Designing a minibinder against a bacterial CRISPR-associated protein

Target sequence: MTTWFISRHPGAIEWIKKQNIHIDRFVQHLDVDLIQKDDIVIGTLPVHMAAEVCEKGAKFYFLSINMNFEQRGKELTVEDLIAQGCRIVPYYVEQL

Starting binder: MNSDVEKFRIRAEGGKAYVVEVGDNFIKIYSDGDPVIFDADELEFFFDDWSSLAFEFDDEDEPAFIYLKKE

Predicted starting complex, target first:
Amino acid sequence: MTTWFISRHPGAIEWIKKQNIHIDRFVQHLDVDLIQKDDIVIGTLPVHMAAEVCEKGAKFYFLSINMNFEQRGKELTVEDLIAQGCRIVPYYVEQL
Amino acid sequence: MNSDVEKFRIRAEGGKAYVVEVGDNFIKIYSDGDPVIFDADELEFFFDDWSSLAFEFDDEDEPAFIYLKKE
């Protein structure tokens, strides 16, 4: 069982490290071929890739961010993620 | 130019399932009401990296995921 964190945003990487969660691999781009059954995948993925992860029997945890329309949040820092209520949420995705 | 619409079902743990249709210039999100439709121009405001970013986007206190296929 391998726990993956996928993000290209340094703020998201810093945020997950503060959540006291064990991460085996940090990657900017997921190679779905490396994902095995019962792996844990945390982060943000295109929806088709999330579907492939779930099809392989891995657990997908989406990095959820609440956007405030008053914000000029084009730059996602760790402070922005904390203020906006960032969390990880287990989701199952399937292609129809 | 031969744009195929891809459909996905997304289920939160213990929550609602959403159906998402992804086209070239739009995304449609279906739940238990009328679909919410975003044009590509509207989506550029919310995303700076289409292939790696998703937002929780919900006016009704329920999560909605938007996944964009980047070509």
């Amino acid at each position: 069982m391998t726990t993956w964190f996928i993000s290209r945003h340094p703020g998201a990487i810093e945020w997950i490290k503060k959540q006291n969660i064990h991460i085996d691999r940090f990657v900017q781009h997921l190679d779905v071929d490396l994902i095995q059954k019962d792996d844990i995948v945390i982060g943000t993925l295109p929806v088709h890739m999330a579907a492939e992860v779930c099809e392989k029997g891995a657990k997908f945890y989406f990095l959820s961010i609440n956007m405030n329309f008053e914000q000029r949040g084009k730059e996602l820092t760790v402070e922005d993620l904390i203020a906006q209520g960032c969390r990880i949420v287990p989701y199952y995705v399937e292609q129809l | 130019m031969n744009s195929d619409v891809e459909k996905f079902r997304i289920r939160a743990e213990g929550g609602k399932a959403y159906v998402v249709e992804v086209g070239d210039n739009f995304i449609k999100i279906y739940s238990d009401g009328d679909p919410v439709i975003f044009d590509a121009d509207e989506l550029e405001f919310f995303f700076d990296d289409w292939s790696s970013l998703a937002f929780e986007f919900d006016d009704e206190d329920e999560p909605a995921f938007i996944y964009l296929k980047k070509e």

The site includes the target's strand from Val89 to Gln95, a helix bearing Val47 and His48, and the stretch from Phe62 to Gly73. The binder's first strand pairs with the target's strand through backbone hydrogen bonds. All structures and binding effects here are computed and would need confirming by experiment. Each mutant is compared with the working design, the best so far.

1. In this binder, K7R/A12K/F55L is predicted to leave binding about the same. Binder Arg7 keeps the backbone hydrogen bond to target Leu96, and binder Lys12 rests on target Tyr91 as alanine did. Binder position 55 loses target Met67, and the pose shifts. The mutations are not kept.

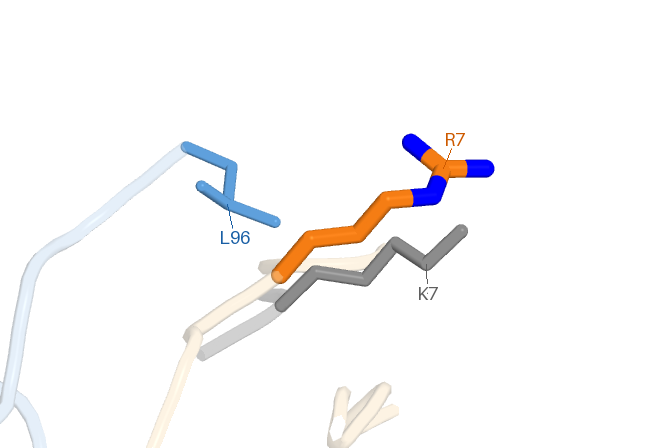
K7R beside target Leu96, with the old side chain gray, the new one orange and the target blue. Each close-up shows one of several predicted models, with close polar atoms joined by dashes; a bond that most other predictions lack is treated as absent in the text.

2. Binding-wise, the S51Q/F57I/P63L mutant is essentially unchanged in the prediction. Binder Ser51 only grazes target Pro46, and none of the new side chains holds a contact, which may explain the indifference despite a shifted pose. The starting binder remains the working design.

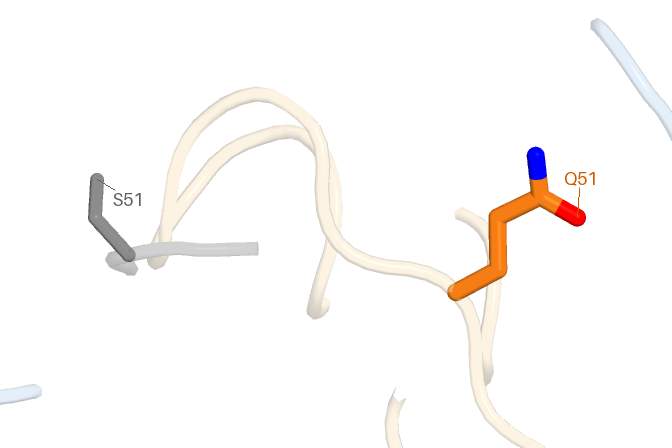
S51Q, with the old binder laid onto the new pose and no target residue near enough to draw.

3. F8K/R9Y/E56M makes predicted binding much weaker, with no reliable pose. Binder Phe8 had covered target Val47, His48 and Ala51, while binder Arg9 and Glu56 formed salt bridges to target Glu94 and Arg87, respectively. Charging a nonpolar contact and removing these ion pairs could each contribute.

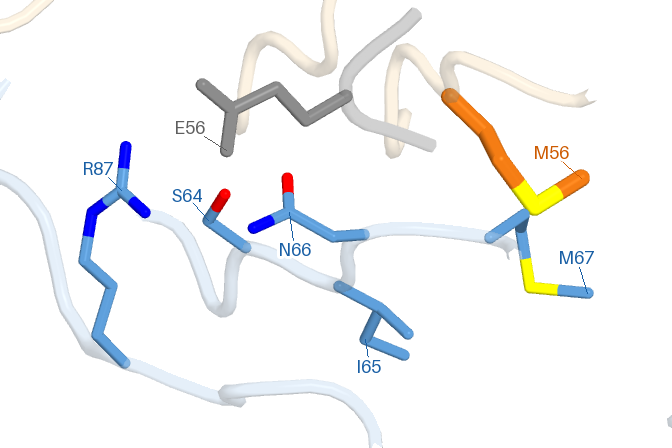
E56M laid onto the earlier pose, near target Ser64, Ile65, Asn66, Met67 and Arg87.

4. F8M/S52I/E60R greatly boosts predicted binding. Binder Met8, flexible but still nonpolar, keeps target Val47, His48 and Gln95, gives up Ala51, and reaches Val93 and Glu94. Binder position 52 trades a hydrogen bond to target Arg8 for packing on target Phe69; position 60 has no lasting contact before or after. The pose shifts, bringing binder Ala40 onto target Met67 and binder Asp41 onto target Phe62, and binder Lys7 gains a hydrogen bond to target Gln95. No single mutation can be credited, and all three enter the working design.

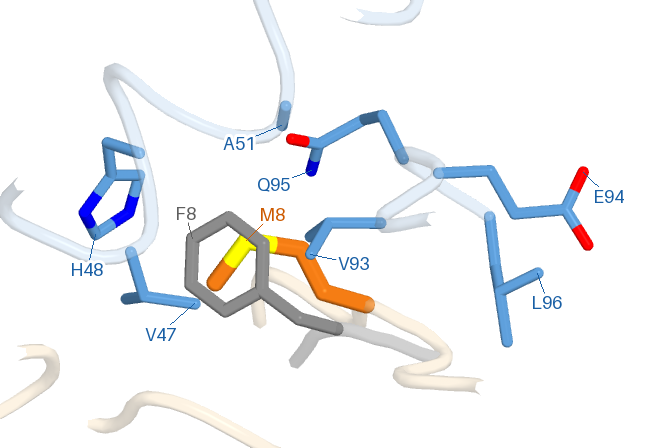
F8M among target Val47, His48, Ala51 and Val93 through Leu96.

5. Binding-wise, the S51G mutant is predicted to be severely impaired, and no convincing complex forms. Binder Ser51 only brushes target Arg72, so contacts explain little. Glutamine was tolerated here in mutant 2, suggesting that glycine's flexibility loosens the binder's fourth strand.

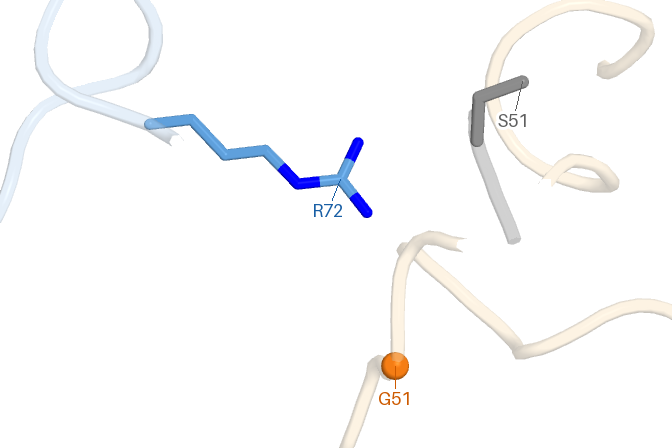
S51G laid onto the earlier pose, beside target Arg72.

6. F55L makes modelled binding weaker. Neither side chain at binder position 55 holds onto the target in this pose, yet binder Lys7 loses its hydrogen bond to target Gln95. The effect appears indirect, and its near absence in mutant 1 may reflect the different background.

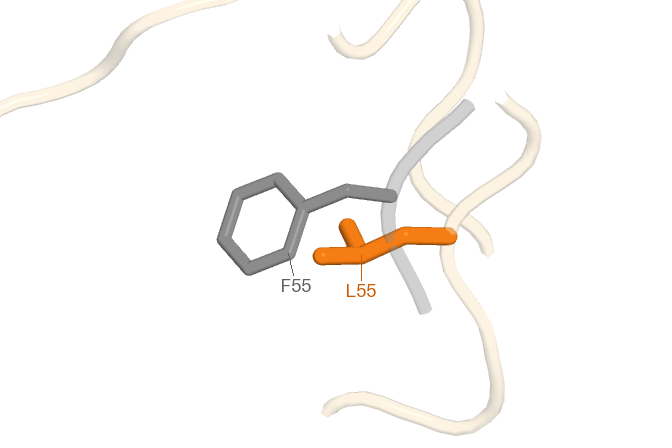
F55L, with no target residue near enough to draw.

7. In this binder, A12H/E13L/E42R sharply reduces predicted binding and leaves the pose uncertain. Binder Ala12 and Glu42 had both touched target Tyr91, Glu42 through a hydrogen bond, while binder Glu13 paired with the backbone of target Pro90. Crowding or charge reversal near the tyrosine could be responsible, but the effects cannot be separated.

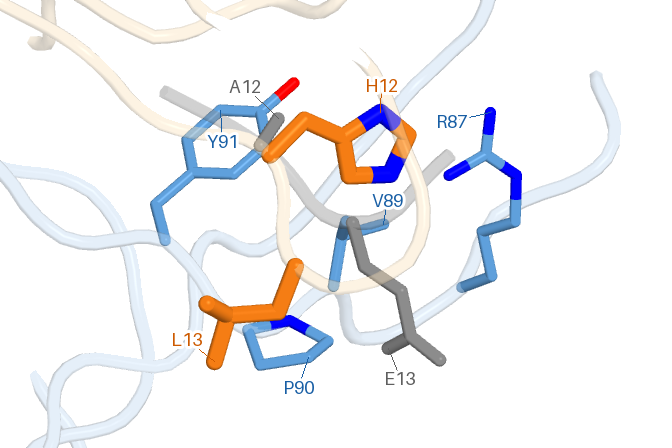
A12H and E13L near target Arg87, Val89, Pro90 and Tyr91.

8. For predicted binding, the D58I mutant is much worse. This binder loop position has no stable target contact with either residue. Elsewhere, binder Lys7 loses target Gln95, and binder Met8 loses target Val93 and Glu94. Aspartate may help shape the loop, though the contacts do not show how.

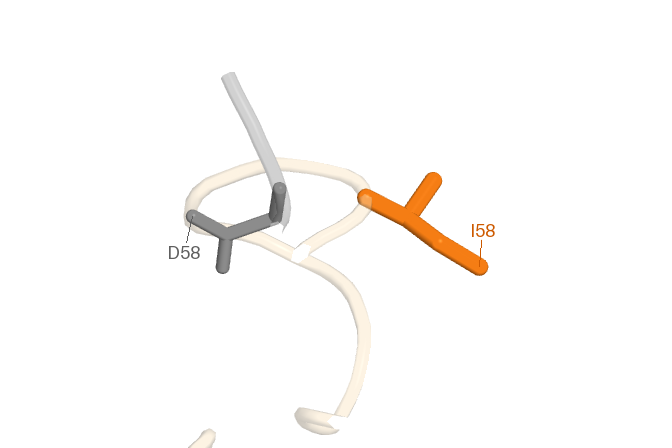
D58I, with the old binder laid onto the new pose and no target residue near enough to draw.

9. D41I/L43Q/F46Q makes computed binding far weaker, with no dependable pose. Binder Asp41 had hydrogen-bonded to target Ser64 and the backbone of Ile65, Asn66 and Met67, a role isoleucine's side chain cannot fill. Binder Leu43 had lain against target Phe69 and Arg72, and binder Phe46 against target Val47, Phe60, Phe62 and Tyr91. Each mutation plausibly mismatches the polarity of its surroundings.

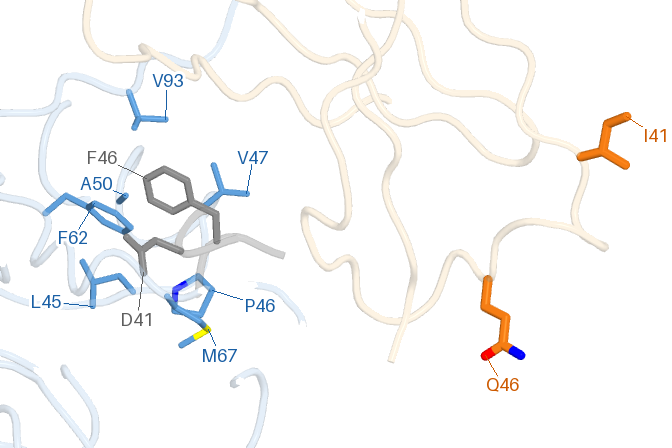
F46Q and D41I laid onto the earlier pose, near target Leu45, Pro46, Val47, Ala50, Phe62, Met67 and Val93.

10. F45P is expected to reduce binding greatly, and the model finds no clear placement. Binder Phe45 had nestled against target Thr44, Phe62, Ile65 and Met67. Proline also restricts the backbone and removes its amide hydrogen, which may distort this part of the binder's helix.

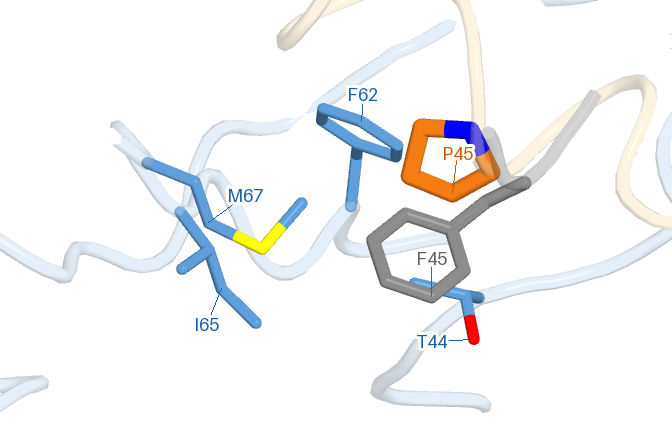
F45P near target Thr44, Phe62, Ile65 and Met67.

11. Binding-wise, the R11Y mutant is heavily impaired in the model, with no trustworthy pose. Binder Arg11 had paired with the backbone of target Tyr92 and formed a salt bridge with target Glu94. Tyrosine could supply the backbone bond but not the charge, so the charge probably matters.

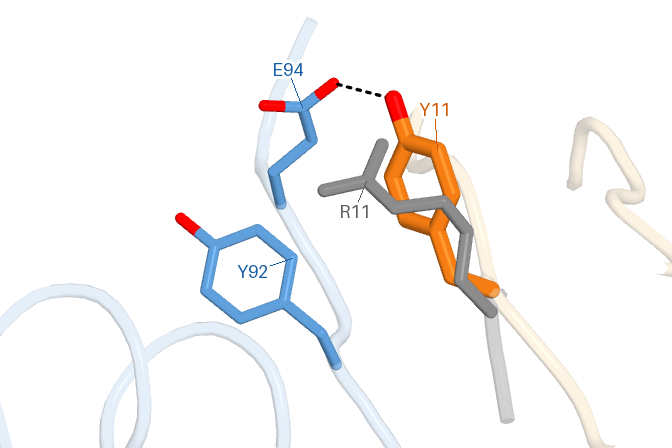
R11Y beside target Tyr92 and Glu94.

12. M8K makes predicted binding much weaker, and the pose becomes unreliable. Binder Met8 had been tucked against target Val47, His48 and Val93. Lysine is similarly long and flexible, so the likely cost is burying its charge. This mutant isolates a substitution also present in mutant 3.

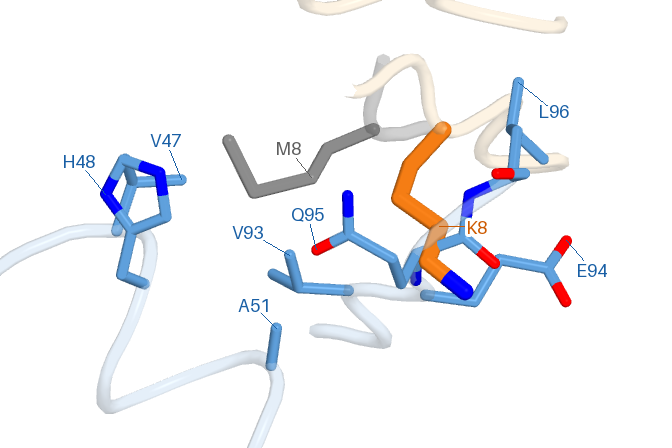
M8K laid onto the earlier pose, among target Val47, His48, Ala51 and Val93 through Leu96.

13. In this binder, E6G/F45L/F47H strongly reduces computed binding, leaving no well-defined complex. Binder Glu6 had hydrogen-bonded to target His48 and Gln95, which a glycine has no side chain to do. Binder Phe45 had touched target Phe62 and Met67, and binder Phe47 target Val47. Which change matters most is unresolved.

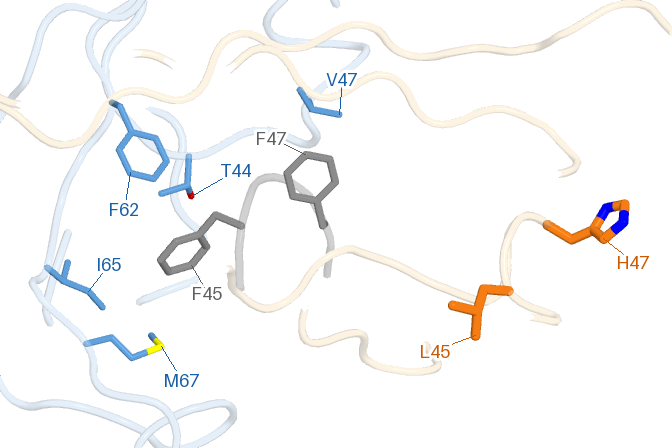
F45L and F47H laid onto the earlier pose, near target Thr44, Val47, Phe62, Ile65 and Met67.

14. The A12D mutant is predicted to be greatly impaired in binding. Binder position 12 still touches target Tyr91, but binder Glu13 loses its backbone bond to target Pro90, and binder Ala40 and Asp41 lose contacts with target Met67. Since lysine was tolerated in mutant 1, the trouble may be aspartate's negative charge or poor fit to a strand, rather than size.

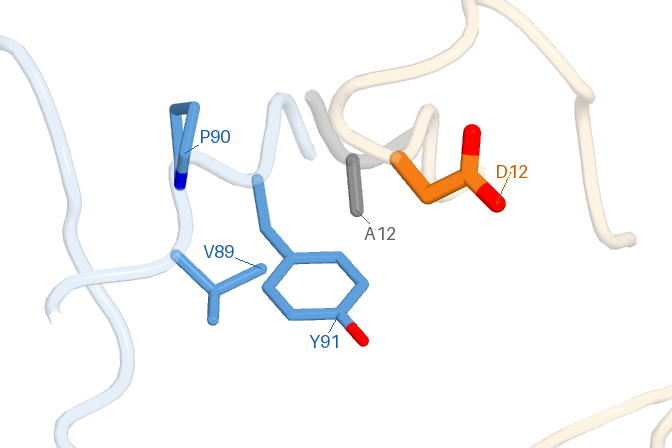
A12D beside target Val89, Pro90 and Tyr91.

15. F45G makes predicted binding little different. Binder Gly45 merely skims target Thr44, Leu45 and Pro46, but binder Phe46 gains target Ala50 and Val93, and binder Asp41 packs against target Met67. This may offset the missing ring and the contacts lost by binder Met8 and Glu44. The ring thus seems dispensable, pointing to backbone strain as proline's problem in mutant 10. The working design keeps Phe45.

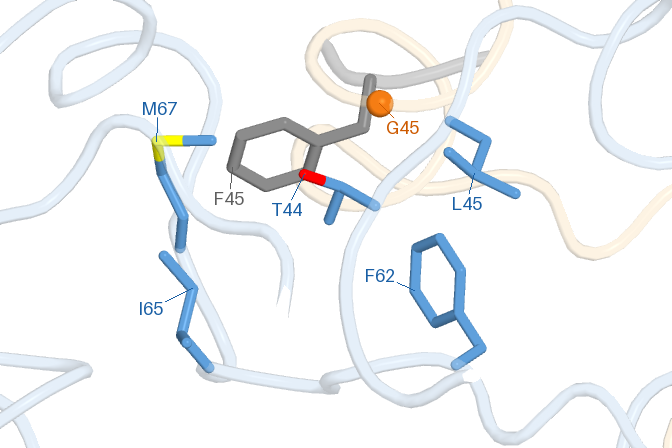
F45G near target Thr44, Leu45, Phe62, Ile65 and Met67.

16. In this binder, L43D greatly reduces modelled binding, and no credible pose remains. Binder Leu43 had leaned on target Phe69 and Arg72. Although aspartate might pair with arginine, the result suggests that this spot needs a nonpolar surface, consistent with mutant 9.

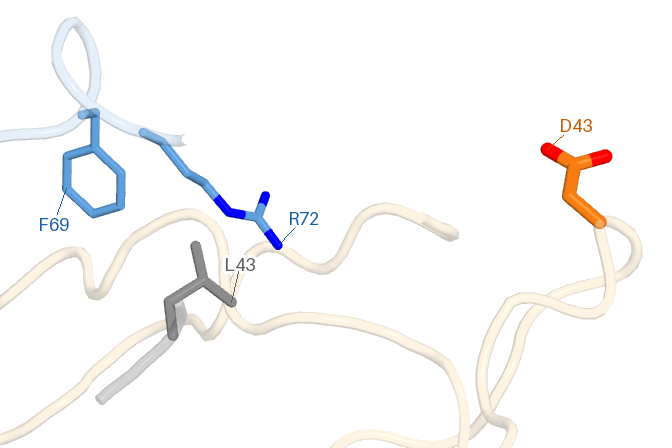
L43D laid onto the earlier pose, beside target Phe69 and Arg72.

17. Binding-wise, the V22F mutant is predicted to be improved. Binder Val22, on the second strand, hardly reaches target His48, whereas the larger ring packs against both Val47 and His48, probably filling spare room. Binder Met8 exchanges target Val93 for Ala51, and binder Leu43 gains a backbone hydrogen bond to target Arg72, though binder Lys7 loses its bond to target Gln95. V22F joins the working design.

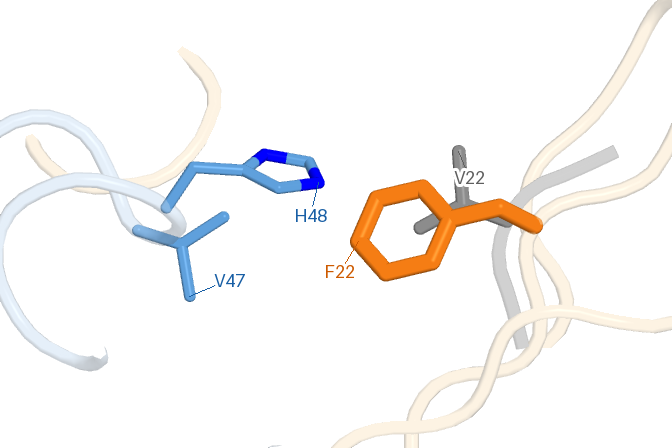
V22F beside target Val47 and His48.

18. E44D makes predicted binding far weaker. Binder Glu44 forms a salt bridge with target Arg72 and a hydrogen bond to the backbone of target Gly73; aspartate keeps only the packing on target Met67. Binder Leu43 and Ala40 also lose contacts. The charge is the same, so the shorter reach is the likely cause. Glu44 stays.

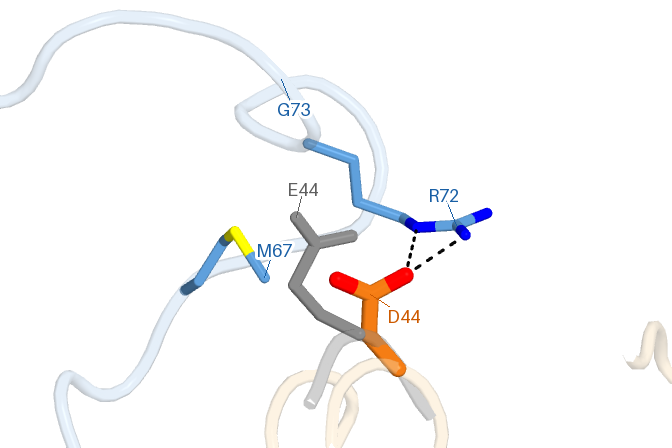
E44D near target Met67, Arg72 and Gly73.

The best design overall carries F8M/V22F/S52I/E60R. It is predicted to bind far better than the starting binder, and its interface is modelled with confidence.

Final binder: MNSDVEKMRIRAEGGKAYVVEFGDNFIKIYSDGDPVIFDADELEFFFDDWSILAFEFDDRDEPAFIYLKKE

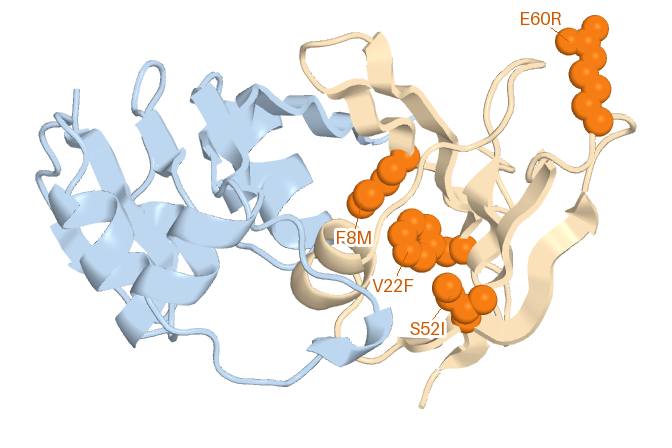
The final complex, with the target pale blue, the binder pale orange and side chains that differ from the start as orange spheres.

The predictions favor a binder whose residues 7 to 13 pair with the target's strand from Pro90 to Leu96, with arginine at binder position 11 facing target Glu94. Against target Val47 and His48, they favor nonpolar bulk, here binder Met8 and Phe22.

On the binder's helix, the predictions favor leucine at 43 against target Phe69 and a full-length glutamate at 44 for target Arg72. Binder Asp41 bonds to the target's Ser64 to Met67 stretch, and binder Phe46 covers an aromatic patch; both look worth keeping, though neither was changed alone. Binder position 45 tolerates glycine despite the many contacts of its phenylalanine.

The predictions argue against lysine at binder position 8, aspartate at 12, 43 or 44, and proline at 45. They also disfavor S51G, F55L and D58I, so even residues that scarcely meet the target can matter.